# Designing a nanobody against an Enterococcus GyrI-like protein

The target is a GyrI-like small molecule binding domain-containing protein from Enterococcus.

Target sequence: MFEPTKPRHSDVPFDVVPEHMQQEIWHMIFMRPMKGLPLTSPQRFHFFKNKIAGTLSVVYSQSDPYFSDGITAPYVEAYKDIEFPKAMYVYDDGNELLMTLDEKPV

Starting nanobody, numbered sequentially along the chain: QVQLVESGGGLVQPGGSLRLSCAASGSSFRIYLMGWYRQAPGEQRESVASMSSGGRSTYADSVKGRFTISRDNAKNTVALQMNSLKPEDTAVYYCHAIALVDDDYEEYWGQGTQVTVSS

In silico complex, binder last:
């Protein structure tokens, strides 16, 4: 179960994933392609910095039912020195949506 | 290993069109974020367009409205339709993929295909 209109909360520090990027990630969930598919926990986000081309890619996915989304954009100067985490997750915990770096074991 | 094979480059006059194609192989294609980059001599490689398996596309501002990225998930291909070509679009164009390998994302590049826009 994942209801995208629930109140949102993030325990991800802004020096790990900048606030603007966290806002874009919330927006990706809201504006996801294939809106007819059921949402499940977690929504997964993977980051990839391409230092050769100066781009950041964010791959957004869900396992079952499967879908994938993503963006690639030039990163702004403020992101140049940020080491993004490998992955980030958004869970529906029943009361709210939680953005976190911690993958839950179940 | 993911392999990317590009085709469709060539010489074209200003205002002309070309269609680039890239075939991708590998075991985890369903989550590939595919893209096109370009590099002119002496320049840094730059992003041109990208497309997720779910169909979200992005474009560099310099190509918006002229270039269209598309994807055929059944054939594991991505294409770049380039219209209204300008001399500034002259570059080697590279297919690019971010692919899932053993629960990690890895980057792959094609060999490049030359596009030359000249009278």
């Amino acid at each position: 179960m994942f209801e995208p209109t629930k109140p949102r909360h993030s325990d991800v520090p802004f020096d790990v994933v900048p606030e603007h990027m966290q806002q874009e990630i919330w927006h990706m969930i809201f504006m996801r392609p294939m809106k007819g598919l059921p949402l499940t926990s977690p929504q997964r986000f993977h980051f990839f910095k391409n230092k050769i081309a100066g781009t950041l890619s964010v791959v957004y996915s869900q396992s079952d039912p499967y879908f994938s989304d993503g963006i690639t954009a030039p990163y702004v100067e403020a992101y140049k020195d940020i080491e993004f985490p490998k992955a980030m997750y958004v869970y529906d915990d029943g009361n709210e949506l939680l953005m976190t770096l911690d993958e839950k074991p179940v | 290993q993911v392999q990317l094979v590009e085709s469709g480059g060539g010489l074209v006059q200003p205002g002309g069109s070309l269609r680039l194609s890239c075939a991708a192989s590998g075991s985890s294609f369903r989550i590939y974020l595919m893209g096109w980059y370009r590099q002119a001599p002496g320049e840094q490689r730059e992003s041109v367009a990208s497309m997720s398996s779910g169909g979200r596309s992005t474009y560099a501002d310099s190509v918006k409205g002229r270039f269209t990225i598309s994807r055929d998930n059944a054939k594991n291909t991505v294409a770049l339709q380039m219209n209204s070509l300008k001399p500034e679009d002259t570059a080697v164009y590279y297919c690019h993929a971010i692919a899932l390998v053993d629960d990690d994302y890895e980057e792959y590049w094609g060999q490049g295909t030359q596009v030359t826009v000249s009278s």

All structures and outcomes here come from computer modelling, and none has been tested in the laboratory.

## Candidate 1

What happens when the nanobody's Leu33 to Phe (CDR1) is paired with Asp104 to Ser (CDR3)?

Prediction: The pair diminishes binding. Leu33 rested against target Val59 and Gly70, while Asp104 formed a salt bridge with target Lys86. The candidate has no reliable pose, so either added bulk or lost charge could be responsible.

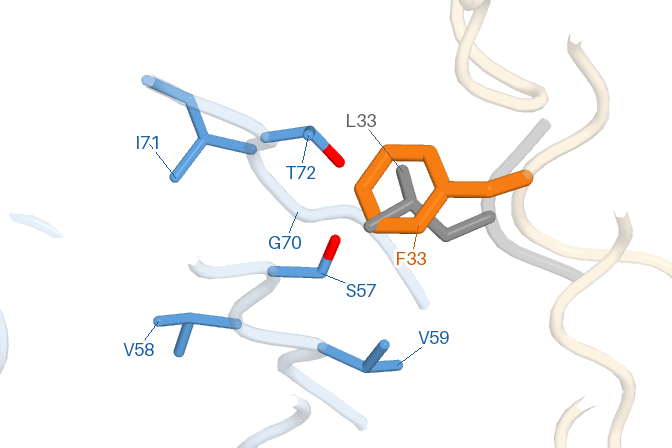
Leu33 to Phe near target Val59 and Gly70, with the old side chain gray, the new one orange and target residues blue. These views use one predicted model apiece and draw its polar contacts as dashes; the description keeps to bonds found in a majority of the models.

## Candidate 2

How does Ser50 to Thr, in CDR2, compare with the parent sequence?

Prediction: They are level by the score. Serine only grazed target Thr72, whereas threonine, with its extra methyl group, packs against it. Contacts appear elsewhere, but hydrogen bonds to target Thr55 and Asn50 disappear, perhaps cancelling the gain.

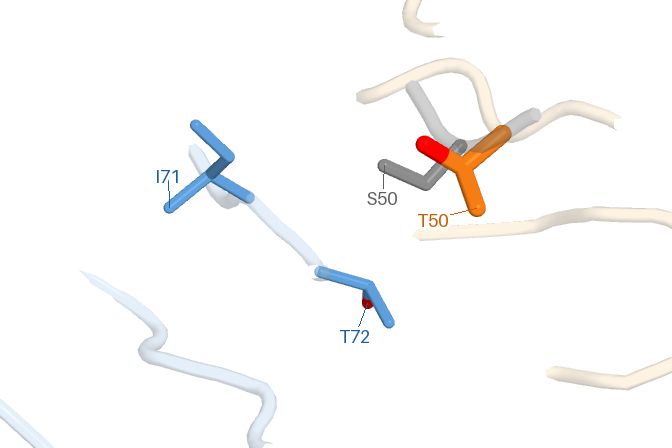
Ser50 to Thr beside target Ile71 and Thr72.

## Candidate 3

What follows from Arg30 to Trp in CDR1, together with Tyr105 to Asn in CDR3?

Prediction: Binding is essentially unchanged. Tryptophan lies against target Tyr66, which arginine hardly reached. Asparagine gives up tyrosine's contacts with target His46 and Val59 and meets Phe48 instead. The two effects may offset each other.

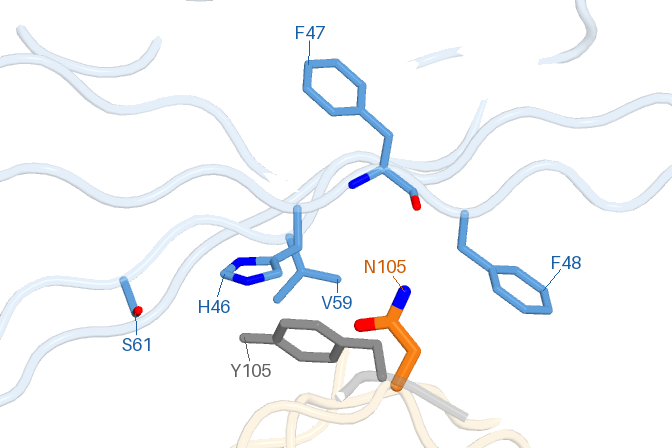
Tyr105 to Asn near target His46, Phe48 and Val59.

## Candidate 4

Does Leu33 to Ile make a difference?

Prediction: The score hardly changes. Isoleucine keeps leucine's contact with target Gly70 and exchanges Val59 for Ile71, while the nanobody's Leu100 picks up Val59. This patch seems to accept either branched hydrophobic side chain.

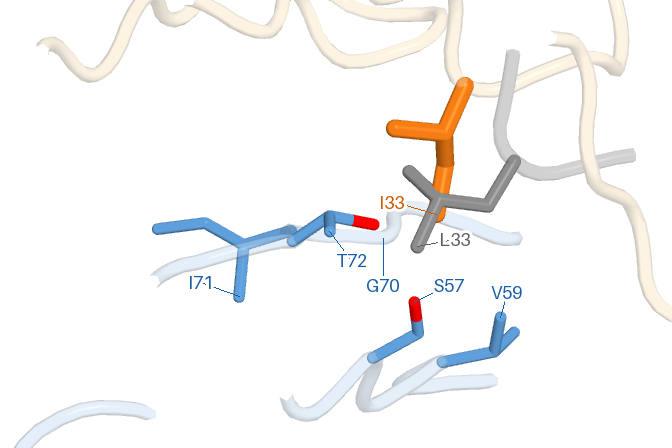
Leu33 to Ile among target Val59, Gly70 and Ile71.

## Candidate 5

What does Gly54 to Ala do in CDR2?

Prediction: It boosts binding. Glycine made a backbone hydrogen bond with target Ser68, whereas alanine nestles against target Met34 and Asp69. Its methyl group may add useful packing or steady the loop, even though the nanobody's Asp104 loses its salt bridge. This candidate becomes the parent sequence.

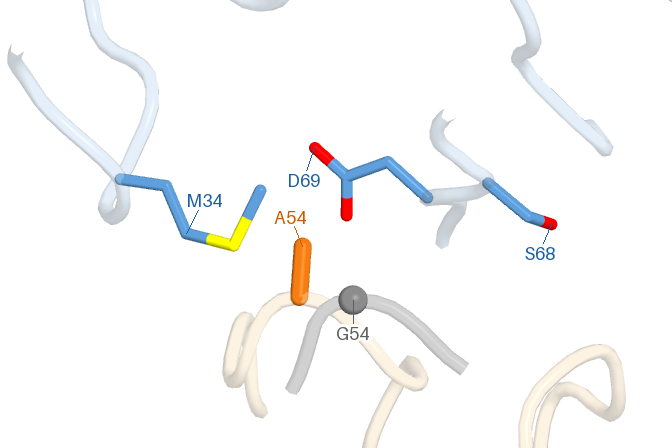
Gly54 to Ala beside target Met34, Ser68 and Asp69.

## Candidate 6

How does the new parent sequence respond to Tyr105 to His?

Prediction: The candidate scores about the same. Tyrosine touched target His46 and Phe48 in this parent, and the smaller ring retains only Phe48. A backbone hydrogen bond from the nanobody's Asp103 to target Lys86 may compensate.

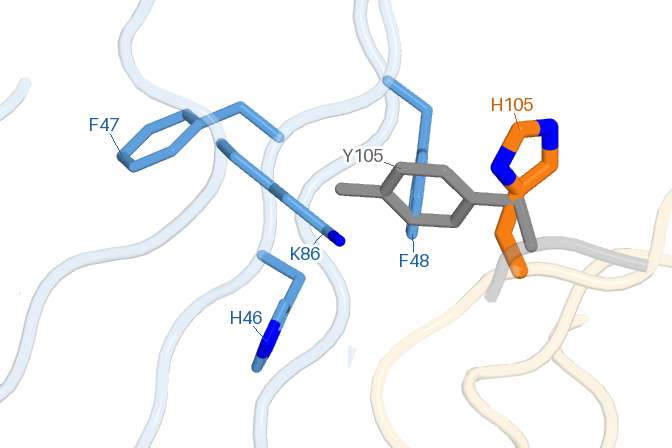
Tyr105 to His near target His46 and Phe48.

## Candidate 7

What comes of combining Ser50 to Ala and Ser52 to Tyr in CDR2?

Prediction: Binding is sharply diminished, and no dependable pose emerges. Ser50 only brushed target Thr72, but Ser52 hydrogen-bonded to target Asp69 and sat against Asp69 and Gly70. Crowding by tyrosine is plausible, although the pair cannot separate the two effects.

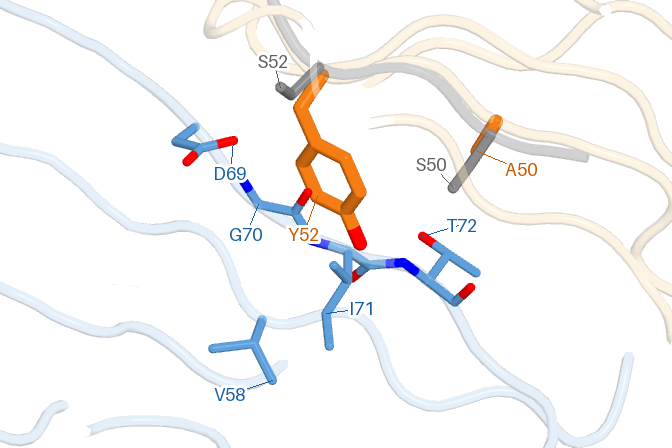
Ser52 to Tyr and Ser50 to Ala, laid onto the parent's pose near target Asp69, Gly70 and Thr72.

## Candidate 8

Where does Leu100 to Ser, in CDR3, leave the design?

Prediction: It is far inferior by the score. Leucine leaned on target His46, and with serine the placement of the nanobody becomes uncertain. A short polar side chain probably cannot replace leucine's hydrophobic cover on this target strand.

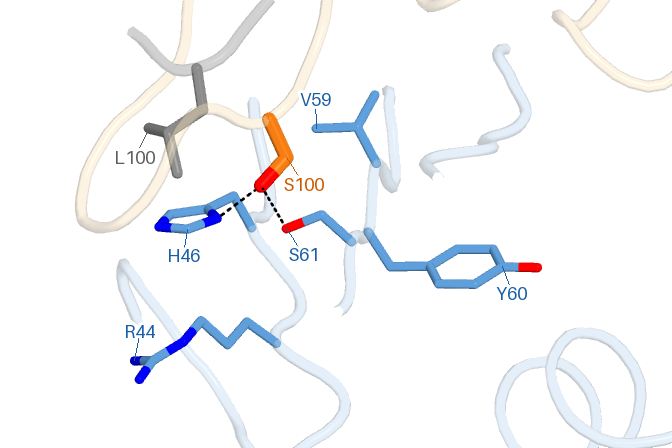
Leu100 to Ser near target His46 and Val59.

## Candidate 9

What about Ser52 to His on its own?

Prediction: Binding falls steeply, with no trustworthy pose. Histidine can form hydrogen bonds, but its ring is likely too large to take serine's place against target Asp69 and Gly70.

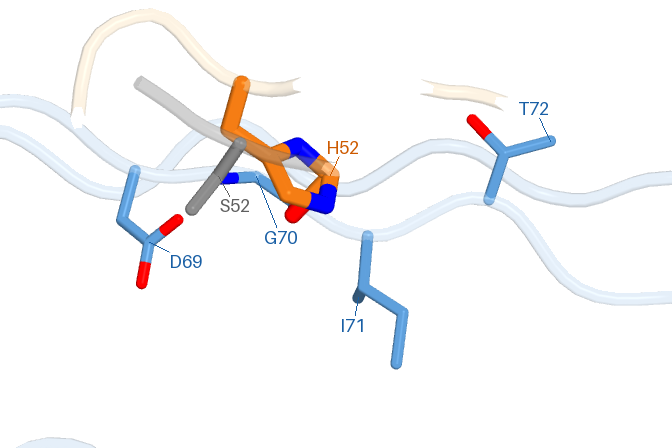
Ser52 to His beside target Asp69 and Gly70.

## Candidate 10

Does Gly55 to Asn, in CDR2, affect binding?

Prediction: It has little effect. Glycine scarcely reached target Pro33, and asparagine makes no lasting contact with the target. The position appears to lie at the fringe of the interface.

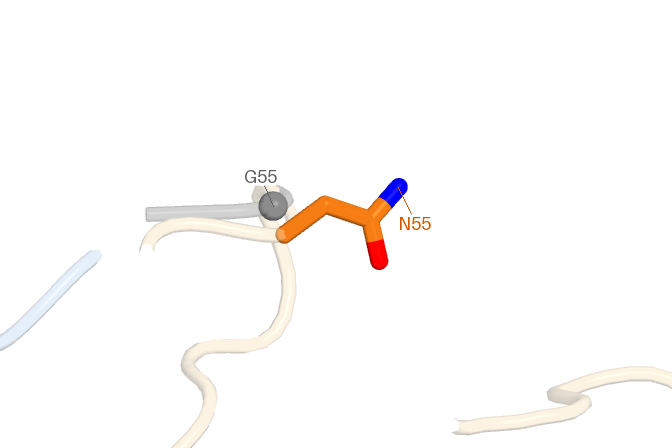
Gly55 to Asn, with no target residue close enough to be drawn.

## Candidate 11

How does Ser52 to Lys fare?

Prediction: It greatly diminishes binding. Lysine could in principle replace serine's hydrogen bond to target Asp69 with a salt bridge, yet no convincing pose forms. As with histidine, size seems to be the obstacle.

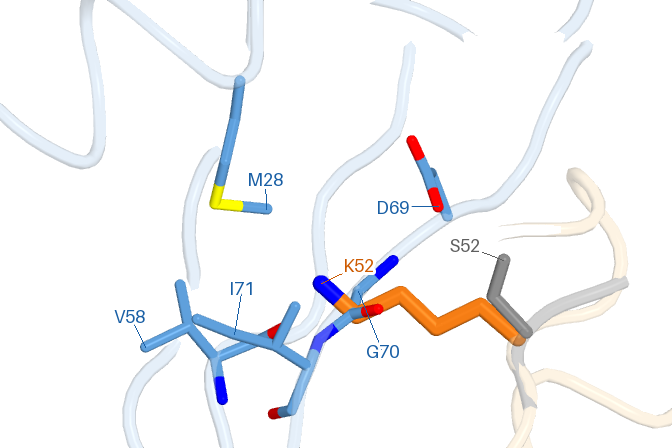
Ser52 to Lys, laid onto the parent's pose near target Asp69, Gly70 and Ile71.

## Candidate 12

What is the effect of Thr58 to Tyr in CDR2?

Prediction: The candidate is inferior by the score. Threonine packed against target Ile71 and hydrogen-bonded to the backbone of Thr72. Tyrosine reaches target Ala73 and Pro74 instead, which apparently does not repay the loss of those close contacts along the strand.

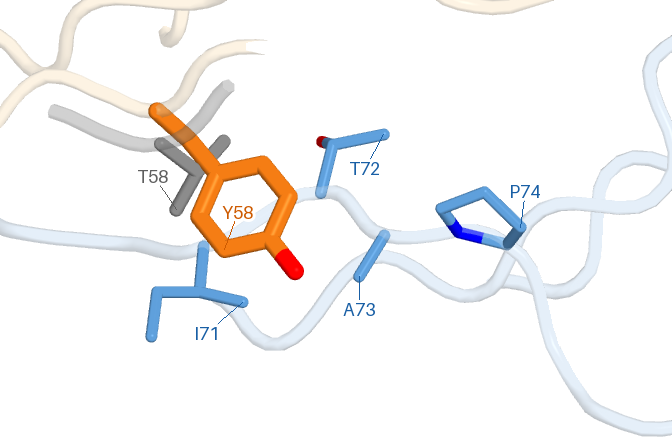
Thr58 to Tyr alongside target Ile71, Thr72, Ala73 and Pro74.

## Candidate 13

What happens with Leu33 to Met plus Asp103 to Glu in CDR3?

Prediction: Binding is strongly diminished. In the parent sequence, Leu33 sat on target Gly70 and Ile71, and Asp103 only skimmed target Lys86. Both replacements keep the general chemistry but reach farther. Without a credible pose, the contacts cannot show which is at fault.

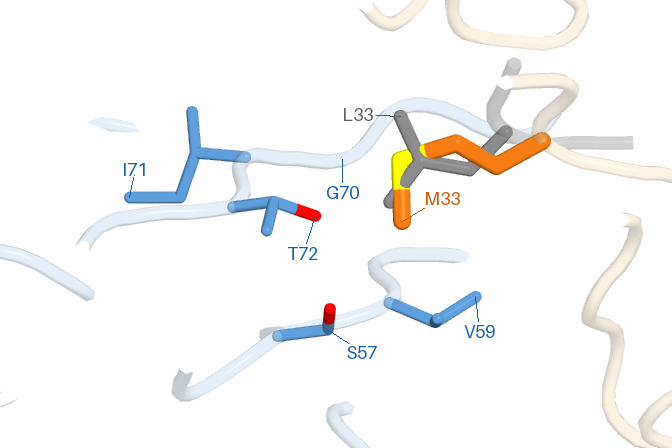
Leu33 to Met near target Val59, Gly70 and Ile71.

## Candidate 14

How do Tyr32 to His in CDR1 and Tyr105 to Ile in CDR3 perform together?

Prediction: The candidate is far superior by the score. Tyr32 had no stable target contact, while histidine touches target Val59 and hydrogen-bonds to Tyr66. Isoleucine keeps Tyr105's contacts with target His46 and Phe48 and adds Val59.

The nanobody's Ser53 and Asp103 also gain hydrogen bonds, to target Ser68 and His46 respectively. The loops may fit more closely, though this comparison cannot divide the credit. Both mutations join Ala54 in the parent sequence.

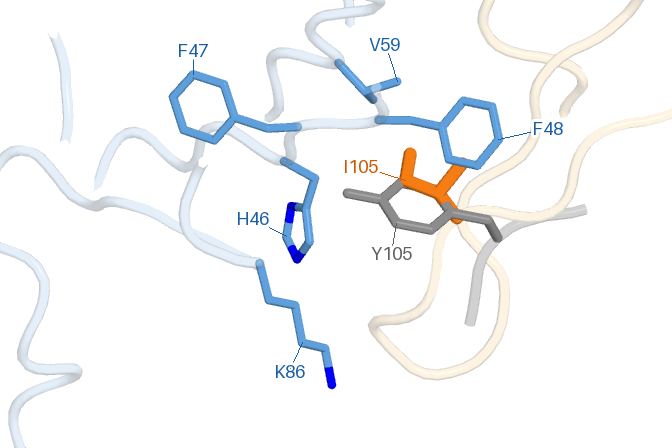
Tyr105 to Ile among target His46, Phe48 and Val59.

## Candidate 15

With His32 in place, what does Ile105 to Tyr do?

Prediction: It diminishes binding by a wide margin. Tyrosine touches the same target residues, His46, Phe48 and Val59, and adds a hydrogen bond to Ser61. However, the nanobody's Leu100 and Asp103 lose contact with target His46, suggesting that the ring displaces its neighbours. This reversal shows that Ile105 matters to the predicted gain, at least alongside His32.

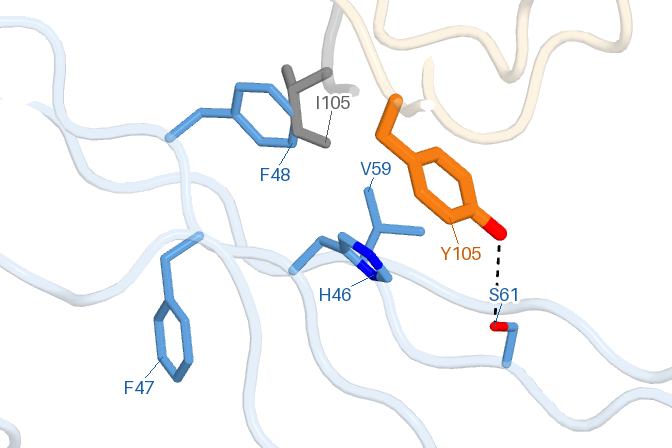
Ile105 to Tyr near target His46, Phe48, Val59 and Ser61.

## Candidate 16

What results from Arg56 to Lys in CDR2?

Prediction: The candidate is much inferior by the score. Arginine lay against target Asp69 and Ile71 and formed a salt bridge with Asp69, which lysine barely reaches. Some CDR3 contacts go too. Positive charge alone seems insufficient without arginine's reach and flat guanidinium group.

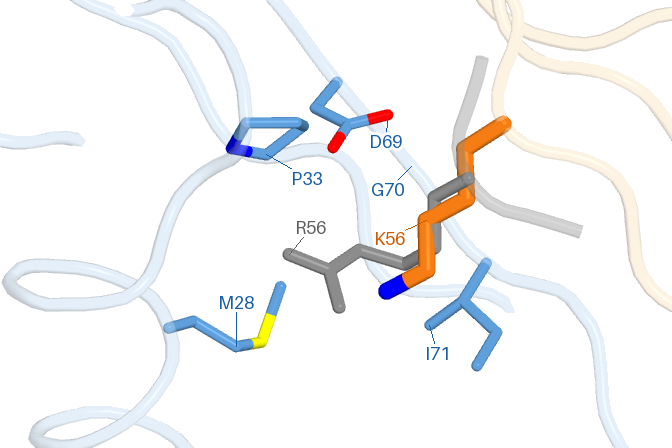
Arg56 to Lys beside target Asp69 and Ile71.

## Candidate 17

How does the parent sequence take Ser52 to Phe?

Prediction: Binding is heavily diminished. The ring touches target Val59 and Ile71 as well as serine's partners, Asp69 and Gly70, but the hydrogen bond to Asp69 is gone. The nanobody's Leu33 also loses target Gly70 and Ile71. Like the other large replacements here, phenylalanine probably crowds a tight spot.

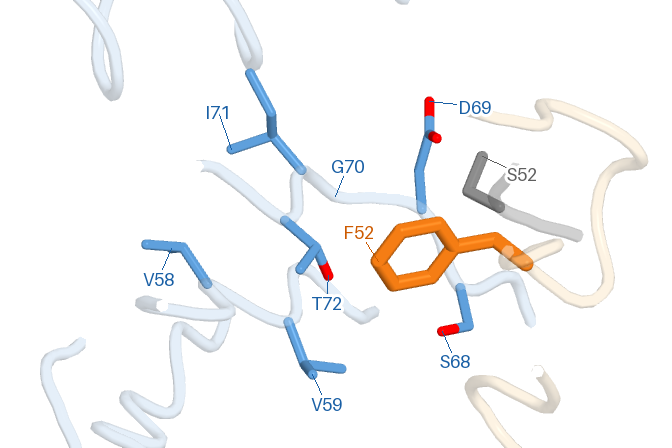
Ser52 to Phe among target Val59, Asp69, Gly70 and Ile71.

## Candidate 18

What follows from Asp102 to Gly with Ile105 to Phe, both in CDR3?

Prediction: The pair is inferior by the score. Neither residue at position 102 holds a target contact. Phenylalanine keeps isoleucine's three target partners, but the nanobody's Leu100 and Asp103 again let go of target His46. The resemblance to tyrosine points toward the ring, although glycine could also alter the loop.

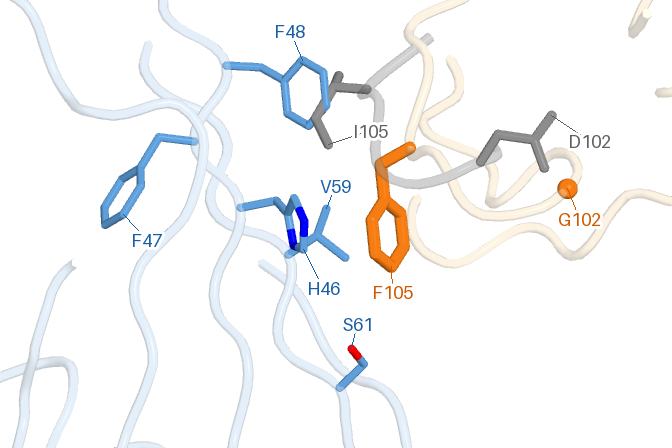
Ile105 to Phe, made with Asp102 to Gly, near target His46, Phe48 and Val59.

## The resulting design

Candidate 14 is the best overall, carrying Gly54 to Ala, Tyr32 to His and Tyr105 to Ile. It is far superior to the starting nanobody by the score, and its interface is modelled with confidence.

Final sequence: QVQLVESGGGLVQPGGSLRLSCAASGSSFRIHLMGWYRQAPGEQRESVASMSSAGRSTYADSVKGRFTISRDNAKNTVALQMNSLKPEDTAVYYCHAIALVDDDIEEYWGQGTQVTVSS

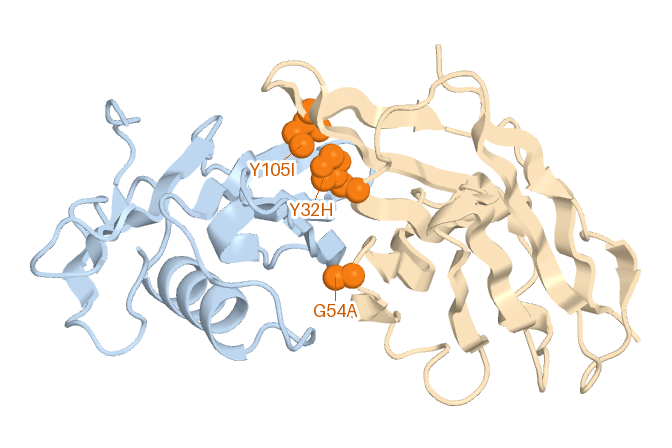
The whole final complex, with the target pale blue, the nanobody pale orange and side chains that differ from the start as orange spheres.

## What this target wants from a binder

Along the target strand from Ser68 to Thr72, the predictions favor mostly small side chains in CDR2: serine at 52 for a hydrogen bond to target Asp69, alanine at 54 for packing, and threonine at 58 to meet the target's backbone. Position 56 favors arginine for its salt bridge with Asp69.

On the patch formed by target His46, Phe48 and Val59, they favor branched hydrophobic residues, namely the nanobody's Leu100 and Ile105. In CDR1, His32 bridges target Val59 and Tyr66, though its separate benefit is not established, and position 33 accepts leucine or isoleucine. The nanobody's Asp103 and Asp104 pair with target Lys86, but neither was mutated alone.

The predictions argue against large side chains at nanobody position 52, lysine at 56, tyrosine at 58, serine at 100 and, alongside His32, tyrosine or probably phenylalanine at 105. An added contact seems to be worth little when it costs neighbouring residues their own.